Scientist: The target is the bacterial UPF0235 protein ENN77_00030: MLIEVEVRPGSSRRRVFVKDDGTYKVHLHSPPVEGRANAELLQALAKYFNCAKSQIVIKRGQKSRQKQILIED

The starting antibody Fv is: VH: EVQLVESGGGLVQPGGSLRLSCAASGFDLDDFNMHWVRQAPGKGLEWVAYINADKDIIYYADSVKGRFTISADTSKNTAYLQMNSLRAEDTAVYYCARRDYEVDLDSGGPLGYNYWGQGTLVTVSS VL: DIQMTQSPSSLSASVGDRVTITCRASQSIFNFLAWYQQKPGKAPKLLIYSARYLQSGVPSRFSGSRSGTDFTLTISSLQPEDFATYYCQQTLSPPYTFGQGTKVEIK

Where do they meet?

Colleague: All structures and outcomes here are computed, not measured. Numbering runs sequentially along each chain; binder residues are marked VH or VL, and unmarked residues are the target's. CDR-H3 pairs backbones with Arg14, Val16 and Val18 and rests against helical Tyr48. CDR-L1 covers Met1, Phe49 and Ile71, while polar groups from both chains surround Asp20.

Scientist: Does VH N33Y with VL S28H/F32I weaken the interaction?

Colleague: Yes, predicted binding falls sharply. The pose shifts, and VH Tyr33 trades the Asp20 hydrogen bond for contact with Phe17. VL His28 still bonds to Asp73, but VL Ile32 loses Tyr48. Reduced aromatic packing there may contribute.

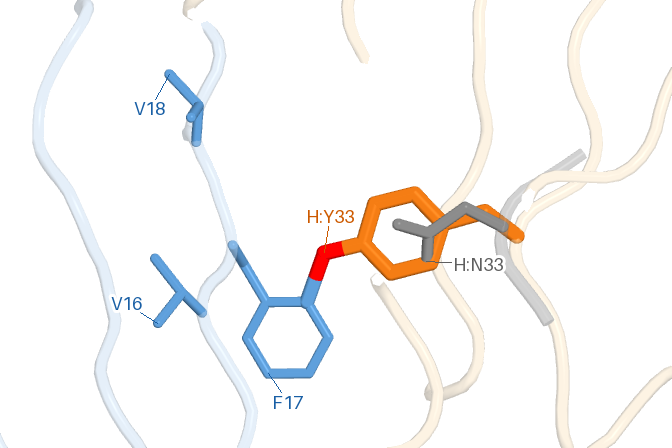
VH N33Y near Val16, Phe17 and Val18, with the old binder overlaid on the new pose (old side chain gray, new orange, target blue). These views use one predicted model apiece and draw its polar contacts as dashes; the text counts only contacts that most of the models share.

Scientist: Describe how VH I57Q/L105Q with VL N31L binds compared with the baseline.

Colleague: More weakly, by prediction. VH Leu105 nestles among Val16, Ala44 and Tyr48, with backbone bonds to Arg14 and Lys47. Glutamine keeps only Val16, suggesting that this hydrophobic patch suits an amide poorly. VH Gln57 also loses Asp21, and VL Leu31 loses the Tyr48 backbone bond.

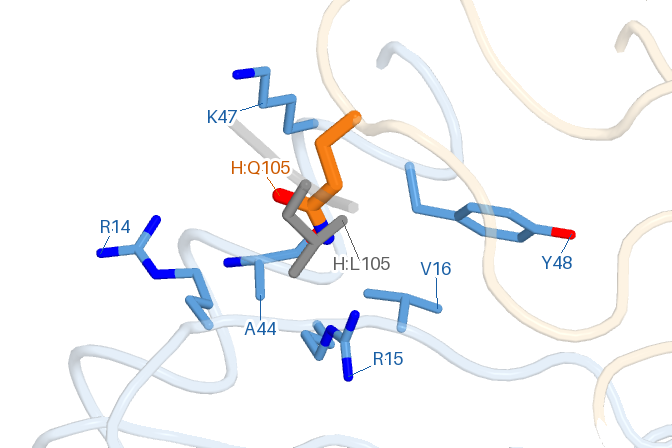
VH L105Q among Arg14, Val16, Ala44 and Tyr48.

Scientist: Should VH I57S/E102Y/G109W go into affinity maturation?

Colleague: Yes, it improves predicted binding and becomes the baseline. VH Tyr102 gives up a salt bridge to Arg15 but still lies against Arg15 and Phe17, plausible partners for a ring. VH Ser57 exchanges packing for a bond to the Lys19 backbone, while VH Trp109 makes no consistent contact. Their contributions cannot be separated.

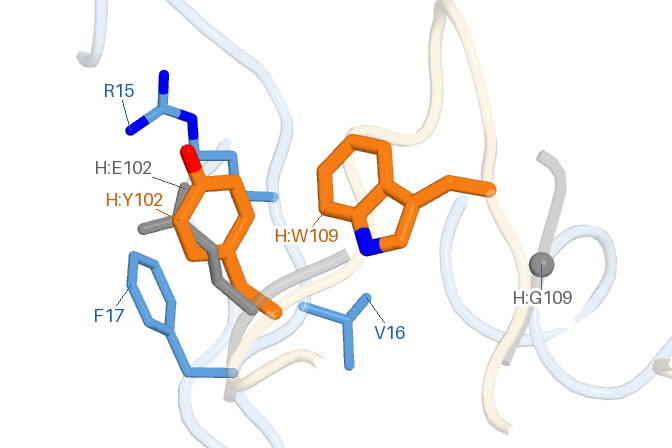
VH E102Y/G109W with Arg15, Val16 and Phe17.

Scientist: Is VH Y101L with VL N31S/R52S better, worse or the same?

Colleague: Worse, as modelled. VH Leu101 keeps Phe17 but loses the backbone bond to Val18, possibly loosening the loop. Both VL positions meet Asn50 much as before.

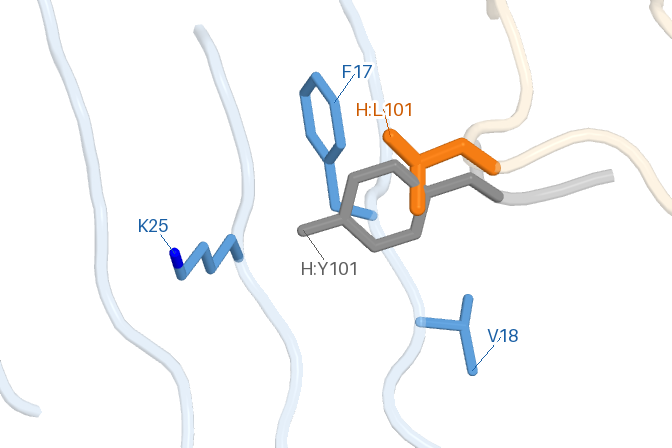
VH Y101L beside Phe17, Val18 and Lys25.

Scientist: Does VH D100L with VL N31S/P94N weaken the interaction?

Colleague: No, the predicted interaction tightens, and these mutations are kept. VL Ser31 turns an Asn50 contact into a hydrogen bond, VL Asn94 stays against Asp20, and VH Leu100 remains off the interface. VH Tyr50 gains a bond to Asp20 and VH Val103 settles against Val16, so the benefit may be partly indirect.

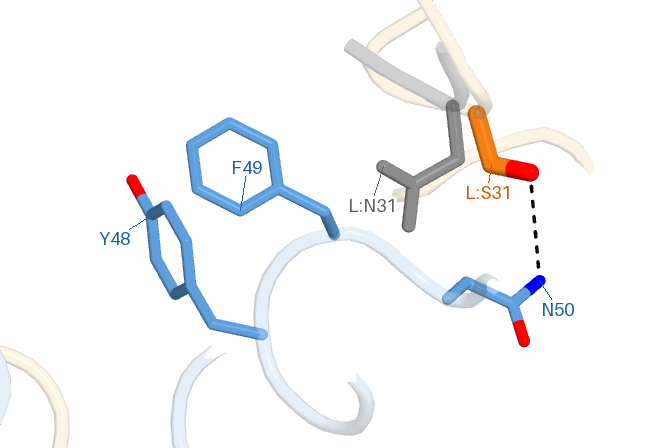
VL N31S beside Tyr48, Phe49 and Asn50.

Scientist: How does VH Y101F/V103D with VL F30Y compare with that baseline?

Colleague: It is predicted to bind far more weakly. No reliable pose emerges, so the new contacts are unknown. VH Val103 sits against Val16 and Tyr48, where burying a charge could be costly, but the two aromatic mutations might also matter.

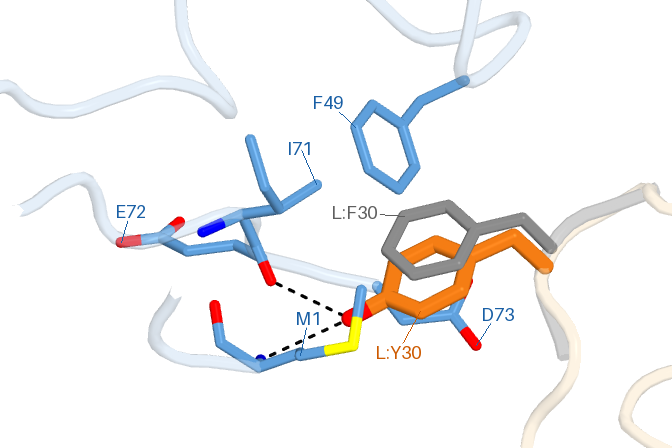
VL F30Y with Met1, Phe49, Ile71 and Asp73.

Scientist: Should VH Y59L/D106E with VL Y96P go forward?

Colleague: It's optional; predicted binding hardly changes, and the baseline stays. VH Glu106 preserves the negative charge and the Arg14 salt bridge. VH Leu59 only grazes Asp20 and VL Pro96 loses its hydrogen bond there, suggesting that both tyrosines are dispensable.

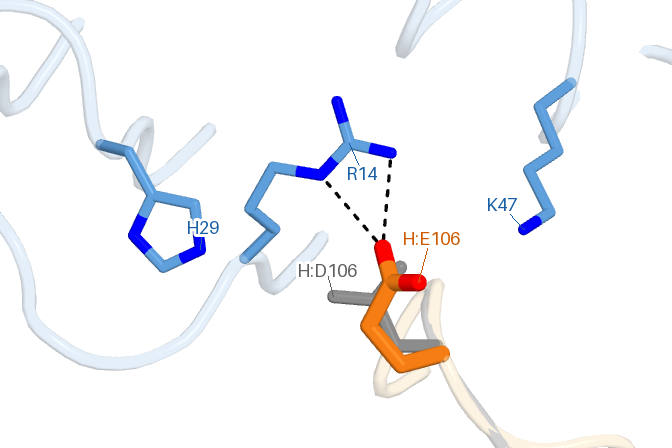
VH D106E near Arg14, His29 and Lys47.

Scientist: Is VH Y102L/V103L/L105N better, worse or the same?

Colleague: Far worse in the prediction. The pose moves, backbone pairing with Arg14 and Val16 disappears, and these positions lose their packing against Phe17, Ala44 and Tyr48. This stretch probably anchors the binder, though no single mutation can be blamed.

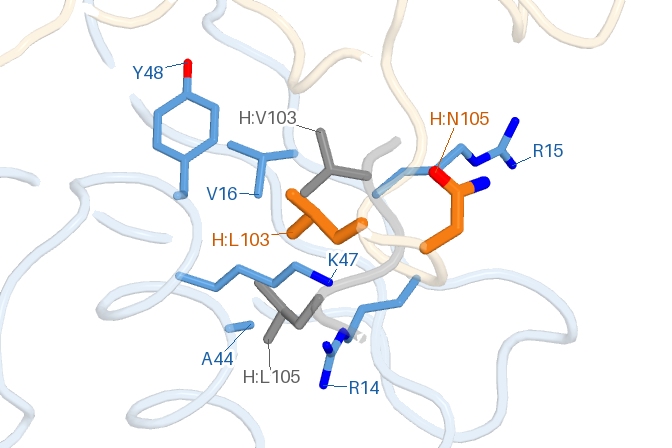
VH V103L/L105N near Arg14, Val16, Ala44 and Tyr48, with the old binder overlaid on the new pose.

Scientist: Does VH N33K/M34I/R99G weaken the interaction?

Colleague: No, modelled binding strengthens, making this candidate the baseline. Direct contacts don't explain it: VH Asn33 and VH Arg99 have already lost their bonds to Asp20, and none of the replacements does more than brush the target. Elsewhere, VH Asp106 gains a salt bridge to Lys47, while VH Asp56 loses one to Lys19.

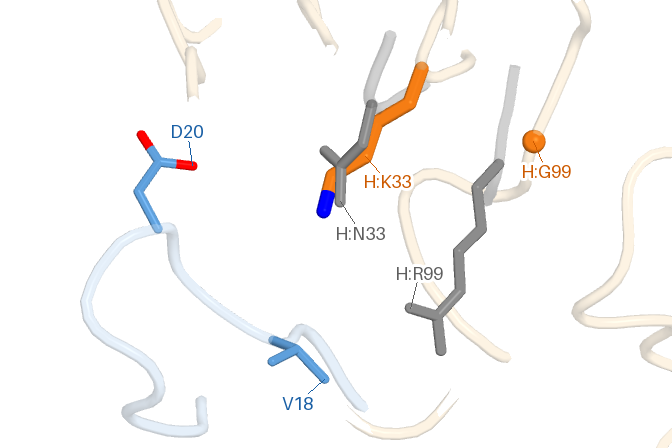
VH N33K/R99G with Val18 and Asp20.

Scientist: Describe how VH D28S/F32Y/I58T binds relative to the baseline.

Colleague: About equally well, by prediction, so it is not adopted. Neither CDR-H1 position engages the target. VH Thr58 loses a backbone hydrogen bond to Asp20, apparently at little cost.

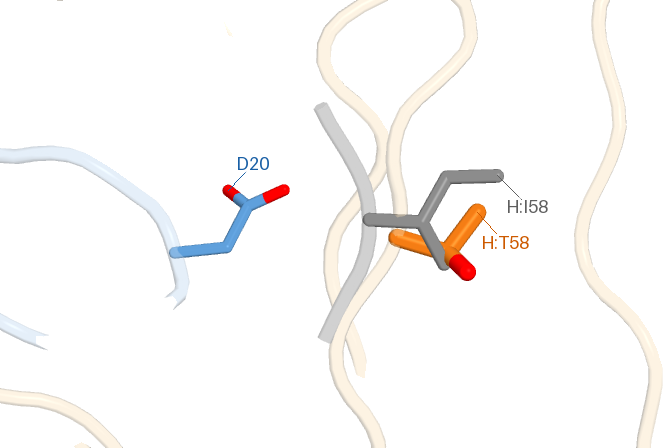
VH I58T beside Asp20.

Scientist: Should VH V103Q/W109M with VL F32I go into maturation?

Colleague: No, it greatly undermines predicted binding. In this baseline VH Trp109 lies against Tyr48, and methionine loses that contact. The Lys47 salt bridge also goes. VH Gln103 and VL Ile32 keep their partners, although a polar amide and a branched side chain may fit around Tyr48 less well.

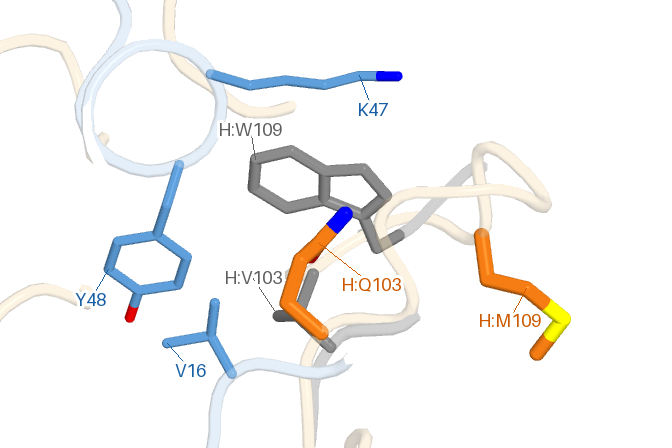
VH V103Q/W109M with Val16, Lys47 and Tyr48.

Scientist: Is VH L29I/D54G/N114E better, worse or the same?

Colleague: About the same, as computed, and the baseline stands. That fits positions with no lasting target contact before or after.

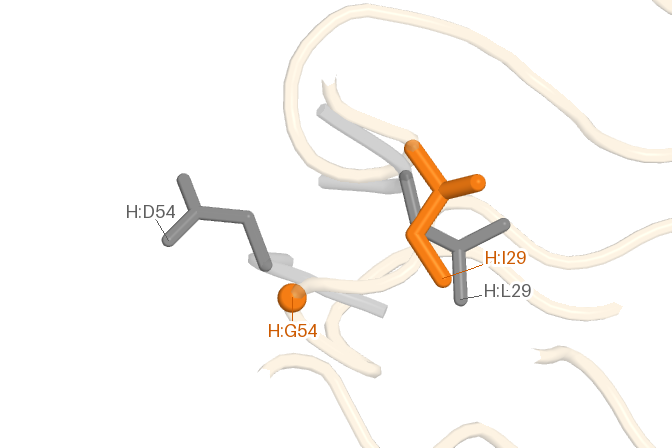
VH L29I/D54G, with no target residue close enough to draw.

Scientist: Does VH D104A with VL F30L/F32L weaken the interaction?

Colleague: Yes, the predicted loss is large. VL Leu30 loses Glu72 and VL Leu32 loses Tyr48, so two leucines may cover this surface less well than two rings. VH Ala104 also removes a negative charge near Arg13, Arg14 and Arg15, which could matter despite only glancing contact.

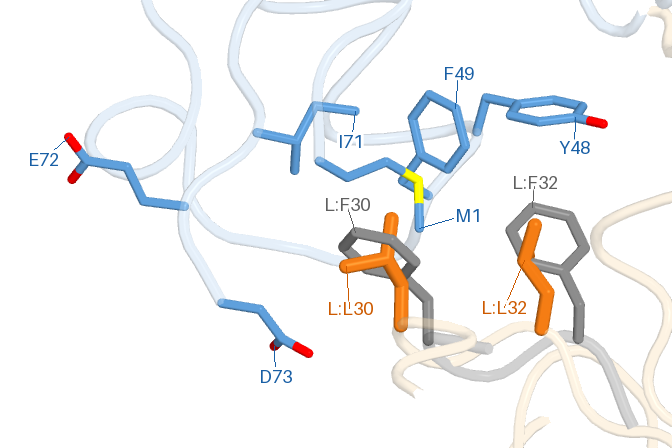
VL F30L/F32L with Met1, Tyr48, Phe49, Ile71 and Glu72.

Scientist: How does VH D54A/W109M with VL R52S compare with the baseline?

Colleague: It is expected to bind more weakly. VL Ser52 gains a bond to Asn50 and VH Ala54 stays off the interface, but VH Met109 again loses Tyr48, and the Lys47 bridge again breaks. That suggests the broad tryptophan ring is useful, though VL R52S also recurs in weaker candidates.

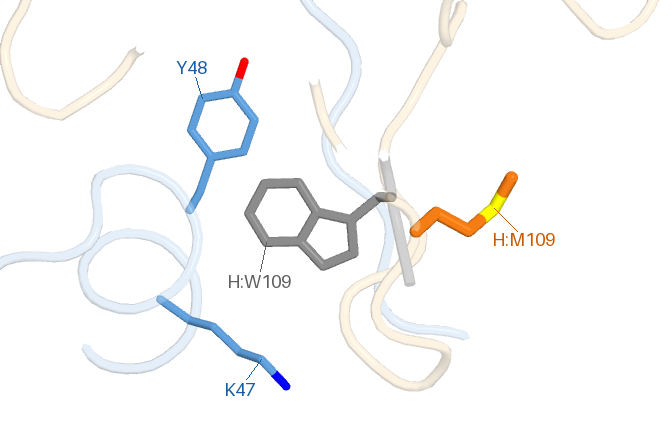
VH W109M with Lys47 and Tyr48.

Scientist: Should VH K33Y/Y101L with VL F32L go forward?

Colleague: It's optional; predicted binding is essentially unaffected, so the baseline remains. VH Tyr33 and VH Leu101 only skim the target, while VL Leu32 keeps Tyr48 and Phe49. Both leucine mutations also appear in weaker candidates, so they seem tolerable in some settings. A new contact between VH Leu111 and Tyr48 may compensate here.

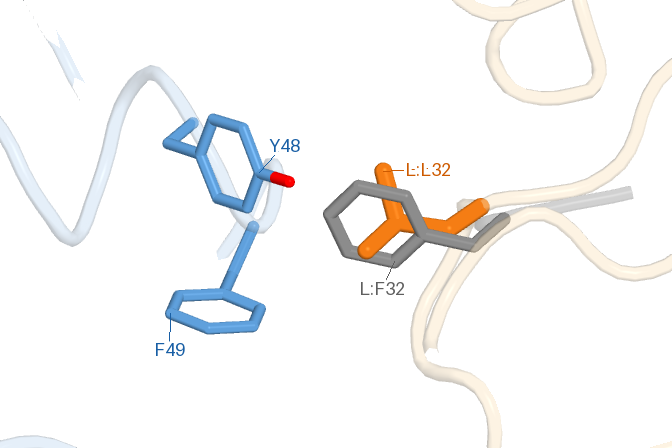
VL F32L beside Tyr48 and Phe49.

Scientist: Which design is best overall?

Colleague: The one carrying VH N33K/M34I/I57S/R99G/D100L/E102Y/G109W and VL N31S/P94N, predicted to bind far better than the start: VH: EVQLVESGGGLVQPGGSLRLSCAASGFDLDDFKIHWVRQAPGKGLEWVAYINADKDSIYYADSVKGRFTISADTSKNTAYLQMNSLRAEDTAVYYCARGLYYVDLDSGWPLGYNYWGQGTLVTVSS VL: DIQMTQSPSSLSASVGDRVTITCRASQSIFSFLAWYQQKPGKAPKLLIYSARYLQSGVPSRFSGSRSGTDFTLTISSLQPEDFATYYCQQTLSNPYTFGQGTKVEIK

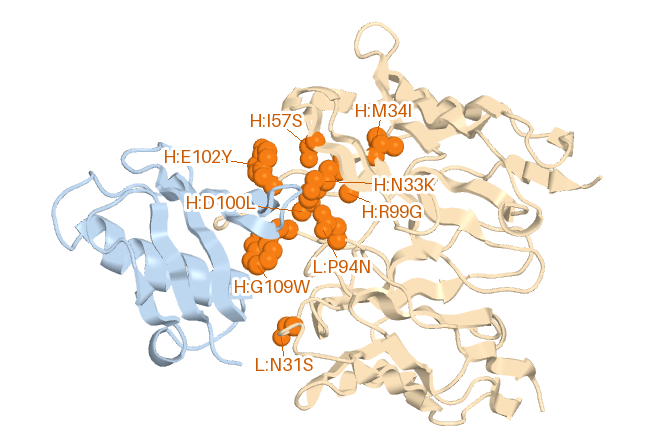
The final complex, target pale blue and binder pale orange, with side chains that differ from the start as orange spheres.

Scientist: What does this target want from a binder?

Colleague: The predictions favor a CDR-H3 that pairs backbones with Arg14 and Val16 while setting hydrophobic VH Val103 and VH Leu105 against Tyr48. They favor rings around that core: VH Tyr102 on Arg15 and Phe17, VH Trp109 on Tyr48, and VL Phe30 on Met1, Phe49 and Ile71. VL Phe32 spans Tyr48 and Phe49, where leucine can sometimes serve.

At the edges, they favor an acid at VH 106 for Arg14, hydrogen-bonding groups such as VH Tyr50 and VH Ser57 for Asp20, and VL Arg66 for Asp73. Because the mutations come in groups, individual preferences are inferred. Still, the predictions argue against polar side chains at VH 103 or 105, methionine at VH 109, isoleucine at VL 32, and removing both CDR-L1 rings together.